# Side-chain replacements in a nanobody modelled against a glutaredoxin family protein

The starting design was a 116-residue nanobody (VHH), modelled with its three CDR loops against the helices and strands of a glutaredoxin family protein from a Spirochaetaceae bacterium.

Target sequence: MPHQPESQDSLRYTDVNGSNNSNNVTVFALQRCGPCRDAKAFLDAHDVAYRYITVDWQLPDTRHAIKQRLEQAHGTRPIYPAIEVNGTLHFGFDAEQWTRLLDLGNGP

Starting nanobody: QVQLVESGGGLVQPRGSLRLSCAASGFTGTIFLMSWYRQAPGKEREMVSTILDDGSPINYSDSVKGRFTISRDNAKNTVYLHMNSLKPEDTAVYYCNALYGRYSPWGQGTQVTVSS

Numbering runs sequentially along each chain, without an antibody scheme. All structures and changes in binding described here were computed; none was measured.

In CDR1, Phe32 rested against target Phe28, Ile66 and Arg69, and Leu33 against target Leu11. CDR2 followed a helix, with Leu52 on target Ala65, Asp53 in a salt bridge to target Arg69, and Ile58 and Asn59 at target Thr62. CDR3 lay along the strands, where the backbone of residues 100 to 102 hydrogen-bonded to target Asn24, Thr26 and Arg51.

## Leu99Asp

Versus the starting design, Leu99Asp was predicted to bind far worse. Leu99 in CDR3 had packed against target Leu11 and Tyr13, whereas the mutant could not be placed reliably. A carboxylate probably lost too much hydration against that hydrophobic surface.

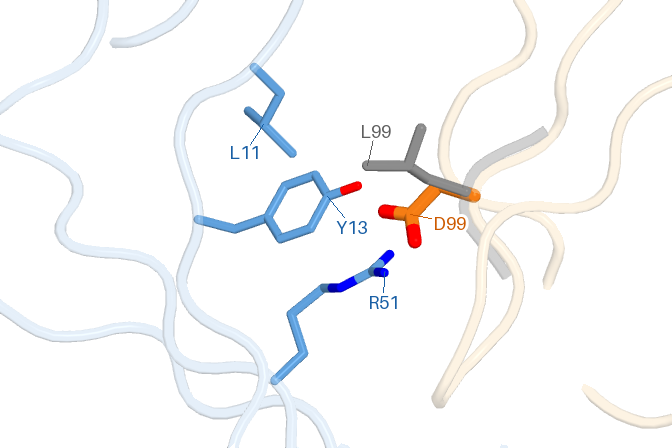
Leu99Asp laid onto the earlier pose near target Leu11, Tyr13 and Arg51, with the old side chain gray, the new one orange and target residues blue. Here and below, any dashes link polar atoms that lie close in one sampled model; a bond that most other predictions lack is treated as absent in the text.

## Tyr103Ile

Engineered into the starting design, Tyr103Ile loosened predicted binding. Both side chains at this CDR3 position leaned on target Asn24, and the mutant even added framework contacts with target Gln8 and Asp9. The contacts did not account for the loss.

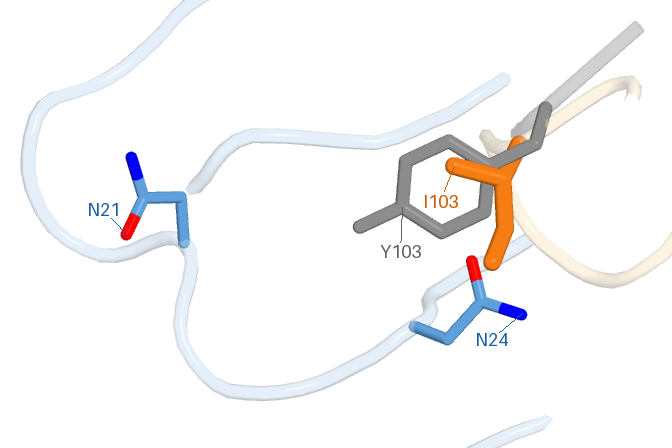
Tyr103Ile beside target Asn21 and Asn24.

## Gly101Glu

Following Gly101Glu, the complex showed greatly impaired binding in the model. The backbone of Gly101 in CDR3 had hydrogen-bonded to target Thr26 and Arg51; with glutamate, no dependable pose emerged. Such a close main-chain approach may have left little room for a side chain.

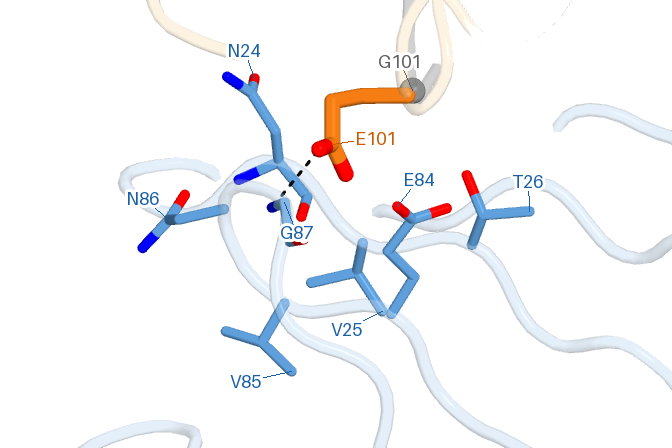
Gly101Glu near target Asn24 to Thr26 and Glu84 to Gly87.

## Asn59Thr + Arg102Met

Together, Asn59Thr + Arg102Met destabilized the modelled complex. In CDR2, Thr59 lost the hydrogen bond to target Thr62. In CDR3, Met102 kept its backbone bonds and the packing on target Ala49, Tyr50 and Arg51, and reached target Asp15. It could not reproduce arginine's hydrogen bonds to the backbone of target Asn21 and Asn23. Either polar loss might have mattered.

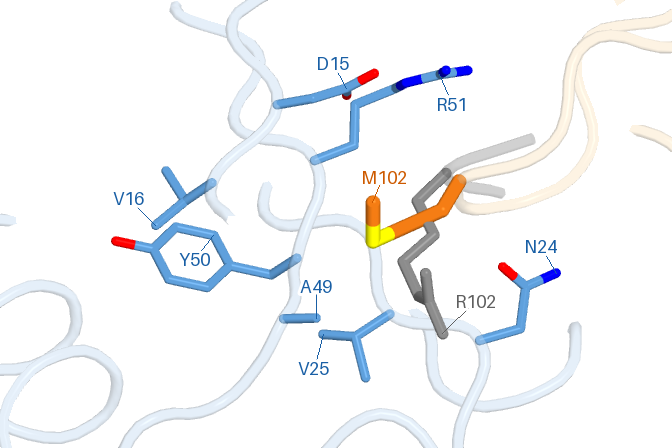
Arg102Met among target Asp15, Asn24, Ala49, Tyr50 and Arg51.

## Phe32Tyr

Phe32Tyr was expected to bind much more weakly than the starting design. The phenyl ring had nestled among target Phe28, Ile66 and Arg69, but the tyrosine mutant had no convincing pose. The site presumably fitted phenylalanine closely and could not accommodate an added hydroxyl.

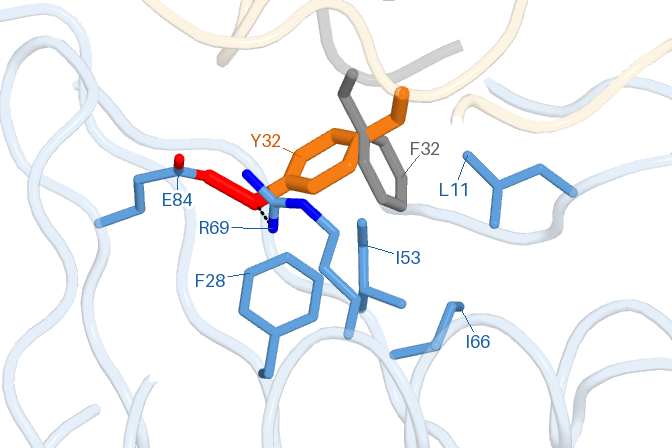
Phe32Tyr with target Phe28, Ile66, Arg69 and Glu84.

## Tyr103Thr

Introducing Tyr103Thr weakened computed binding. Threonine only grazed target Asn24, where tyrosine had packed. Nanobody Arg102 traded its hydrogen bond to target Asn21 for one to Asn17, Gly101 lost its bond to target Arg51, and Leu99 left target Tyr13. The cost may have come from this resettling of CDR3.

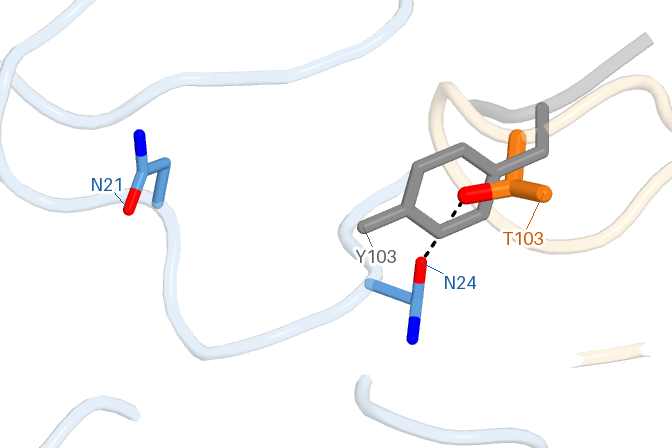
Tyr103Thr beside target Asn21 and Asn24.

## Gly101Ala

After Gly101Ala, predicted binding fell sharply. In place of glycine's backbone bonds to target Thr26 and Arg51, there was no trustworthy binding mode. Since a methyl group was enough, crowding or a need for glycine's backbone angles seemed likelier than charge as the shared problem here.

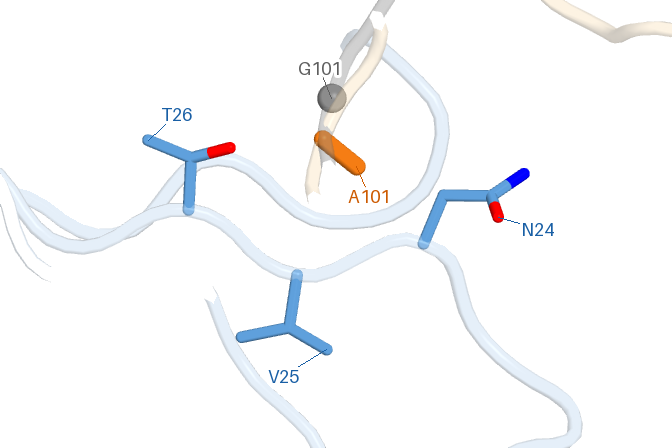
Gly101Ala against target Asn24, Val25 and Thr26.

## Ser56Thr + Tyr103Gly

Ser56Thr + Tyr103Gly stabilized the predicted complex, and this mutant became the best design so far. Position 56 in CDR2 made no lasting contact before or after. Gly103 gave up the packing on target Asn24, and CDR3 lost other contacts with target Tyr13, Asn21 and Asn24. However, nanobody Phe32 now also reached target Leu70 and Leu89, and its backbone bonded to target Glu84.

A better-seated ring could explain the gain. Glycine may have allowed an adjustment that isoleucine and threonine did not, but neither replacement was tested alone.

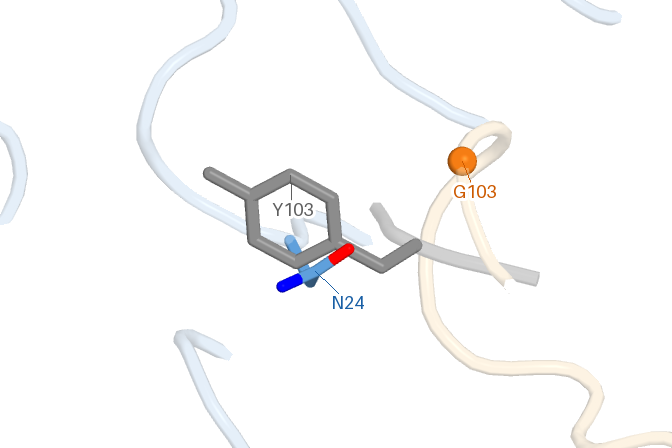
Tyr103Gly near target Asn24, with the old binder laid onto the new pose.

## Asp54Glu

Against the new best design, Asp54Glu was predicted to bind far worse. Asp54 in CDR2 had by now packed against target Arg69 and formed a salt bridge with it. Glutamate kept the charge yet gave no reliable pose, suggesting that side-chain length or loop geometry mattered.

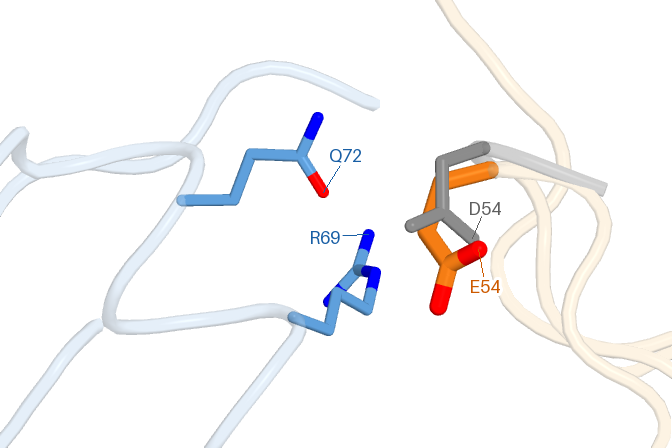
Asp54Glu near target Arg69 and Gln72.

## Ile58Arg + Gly101Arg

Built into the best design so far, Ile58Arg + Gly101Arg severely loosened modelled binding. Ile58 had covered target Ala65 and Ile66, and Gly101 had bonded to target Thr26; the mutant could not be positioned with confidence. Given the earlier results at 101, that arginine alone might have sufficed, so little could be concluded about position 58.

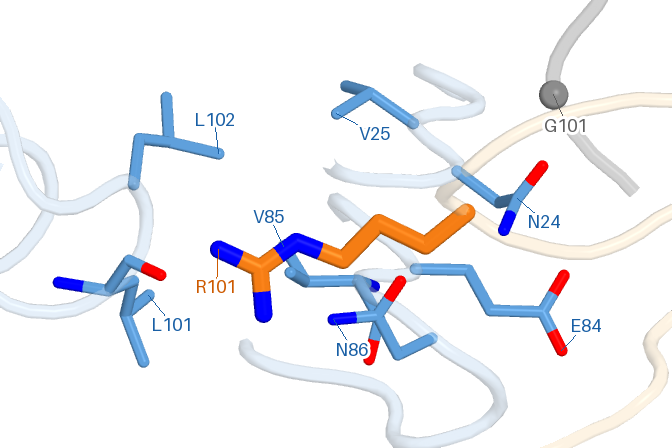
Gly101Arg laid onto the earlier pose near target Asn24, Val25 and Glu84 to Asn86.

## Leu52Pro

With Leu52Pro, the complex showed heavily impaired predicted binding. Leu52 had lain across target Ala65 and Arg69, and the mutant found no credible pose. Proline shortens the hydrophobic reach and removes a backbone NH, so it may have disturbed both the helix contact and the shape of CDR2.

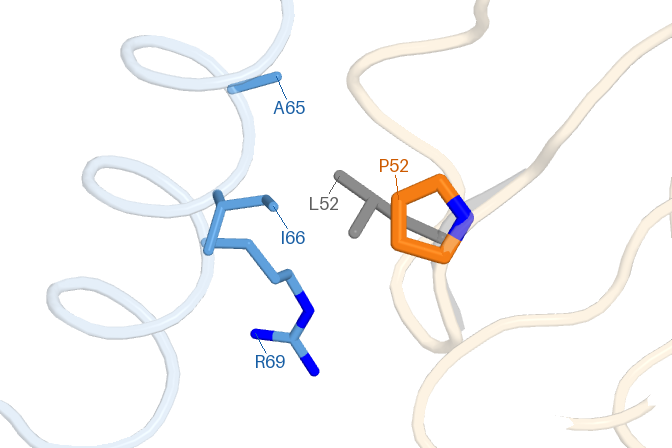
Leu52Pro laid onto the earlier pose beside target Ala65, Ile66 and Arg69.

## Asn97Thr

Asn97Thr made the computed complex more stable and was carried forward. Neither residue, at the base of CDR3, held a steady target contact. Elsewhere, nanobody Thr30 gained a main-chain hydrogen bond with target Gly87, Ser104 bonded to target Arg51, and Asp53 packed on target Arg69. The Phe32 bond to target Glu84 and the Asp54 salt bridge were lost. The benefit was presumably indirect, perhaps because β-branched threonine favors an extended backbone.

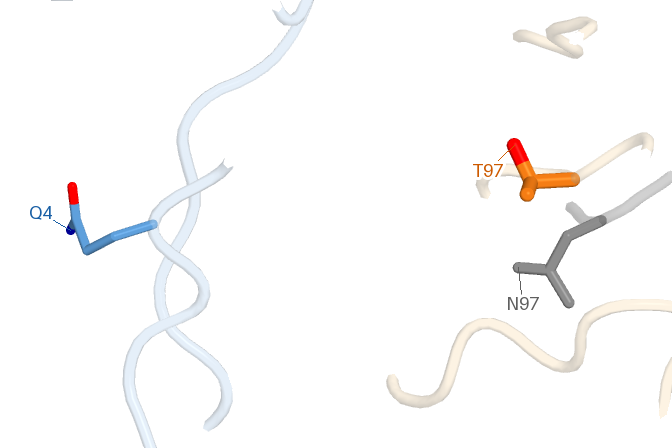
Asn97Thr shown with target Gln4.

## Asp54Leu + Gly101Asn

Compared with the best design so far, Asp54Leu + Gly101Asn was expected to bind much worse. Leu54 still packed on target Arg69, but the backbone bond at 101 moved from target Thr26 to Arg51 and the nanobody shifted. Despite new packing on target Ser10 and Tyr13, it lost hydrogen bonds to target Gly87 and Thr62, and Leu99 left target Ile53. This fitted a need for glycine, although Leu54 may have contributed.

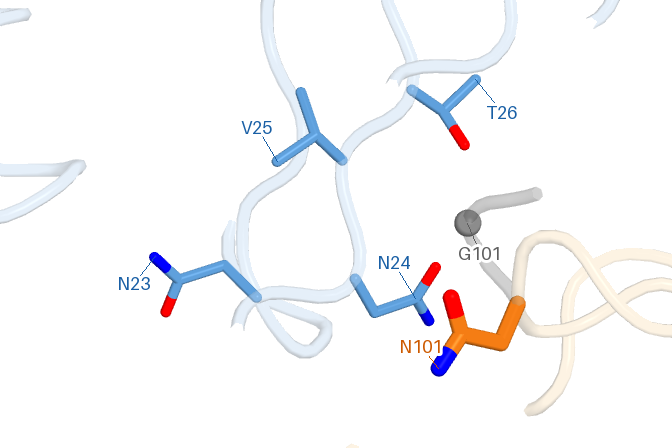
Gly101Asn beside target Asn23 to Thr26.

## Phe32Gly

The Phe32Gly replacement drastically weakened predicted binding. The ring had filled a site lined by target Phe28, Ile66, Arg69, Leu70 and Leu89, and without it the pose became uncertain. Taken with the tyrosine result, this pointed to a hydrophobic anchor needing both bulk and a nonpolar tip.

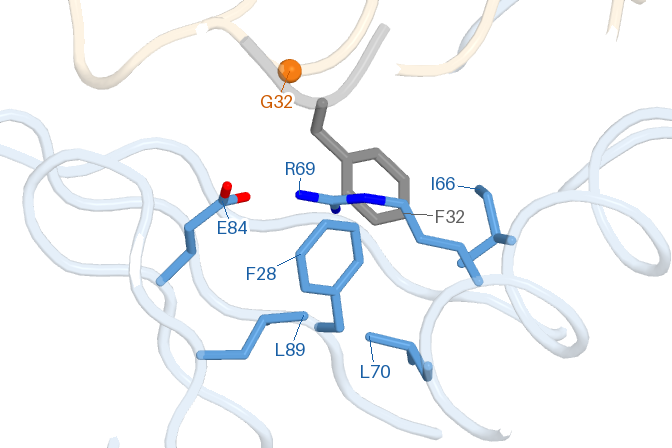
Phe32Gly amid target Phe28, Ile66, Arg69, Leu70, Glu84 and Leu89.

## Arg102Trp

Following Arg102Trp, modelled binding was strongly impaired. Tryptophan retained the packing on target Ala49 and Tyr50 but lost arginine's hydrogen bond to target Asn17, and the bond from nanobody Thr30 to target Gly87 also disappeared. As with methionine, packing apparently could not substitute for a long, flexible hydrogen-bond donor.

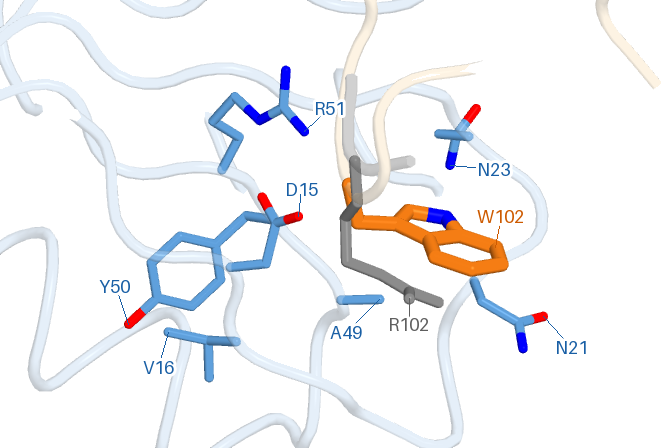
Arg102Trp near target Asp15, Ala49, Tyr50 and Arg51.

## Gly101Ala in the Thr56, Thr97, Gly103 background

Gly101Ala greatly destabilized the predicted complex in this background too. Alanine only brushed target Thr26 and Arg51, and the pose shifted so that the backbone of nanobody Tyr100 took over the bond to Thr26. Thr30 lost target Gly87, and Leu99 came off target Arg51 and Ile53. The methyl group seemed to push the loop out of register.

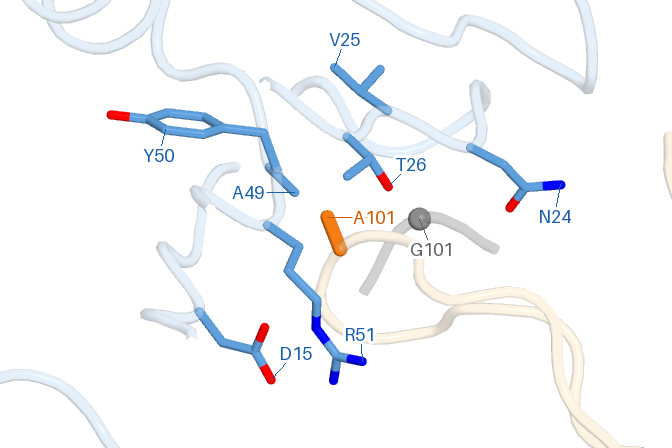
Gly101Ala near target Asn24, Thr26, Tyr50 and Arg51.

## Thr28Lys

Versus the best design so far, Thr28Lys was predicted to bind better, and it was kept. Thr28 in CDR1 had hydrogen-bonded to the backbone of target Asn86, whereas lysine only skimmed Asn86 and Gly87. Meanwhile, nanobody Thr30 added a bond to target Gly87, framework Met47 paired its backbone with target Gln8, and Leu99 packed on target Thr26. Releasing the old bond may have let the nanobody settle more favorably.

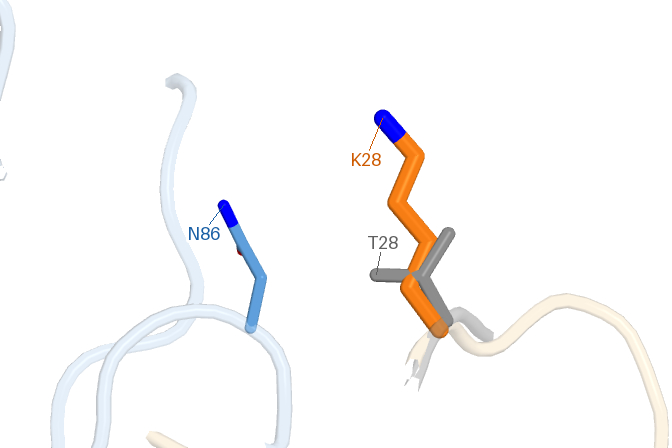
Thr28Lys beside target Asn86.

## The resulting design and what the target wants

The best design overall carried Thr28Lys + Ser56Thr + Asn97Thr + Tyr103Gly. It had a confidently modelled interface and was predicted to bind far better than the start.

Final nanobody: QVQLVESGGGLVQPRGSLRLSCAASGFKGTIFLMSWYRQAPGKEREMVSTILDDGTPINYSDSVKGRFTISRDNAKNTVYLHMNSLKPEDTAVYYCTALYGRGSPWGQGTQVTVSS

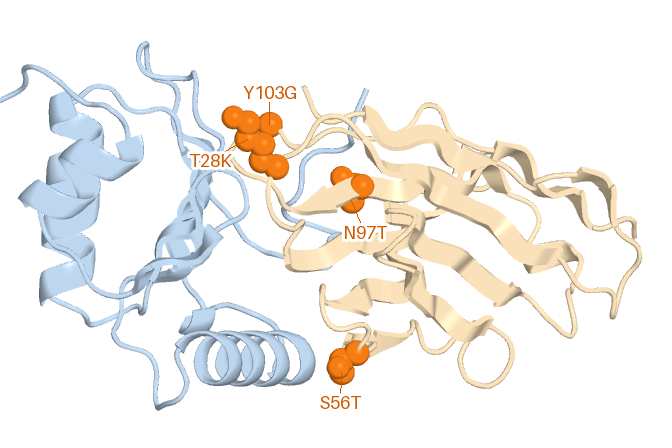
The final complex, with the target pale blue, the nanobody pale orange and side chains that differ from the start as orange spheres.

The predictions favored a nanobody with phenylalanine at 32, in the hydrophobic site around target Phe28, and a nonpolar leucine at 99, against target Leu11, Phe28 and Ile53. They favored glycine at 101, with its backbone bonded to target Thr26, and arginine at 102, packing on target Ala49 and Tyr50 while donating a hydrogen bond. Along the helix, they supported keeping Leu52 and the short Asp54 beside target Arg69, with Asp53 supplying the salt bridge.

The models argued against any side chain at 101, a carboxylate at 99, proline at 52, glutamate at 54, a hydroxyl or a missing ring at 32, and tryptophan at 102. Predicted gains came instead from peripheral replacements that barely contacted the target, if at all, and that seemed to help the existing anchors sit better.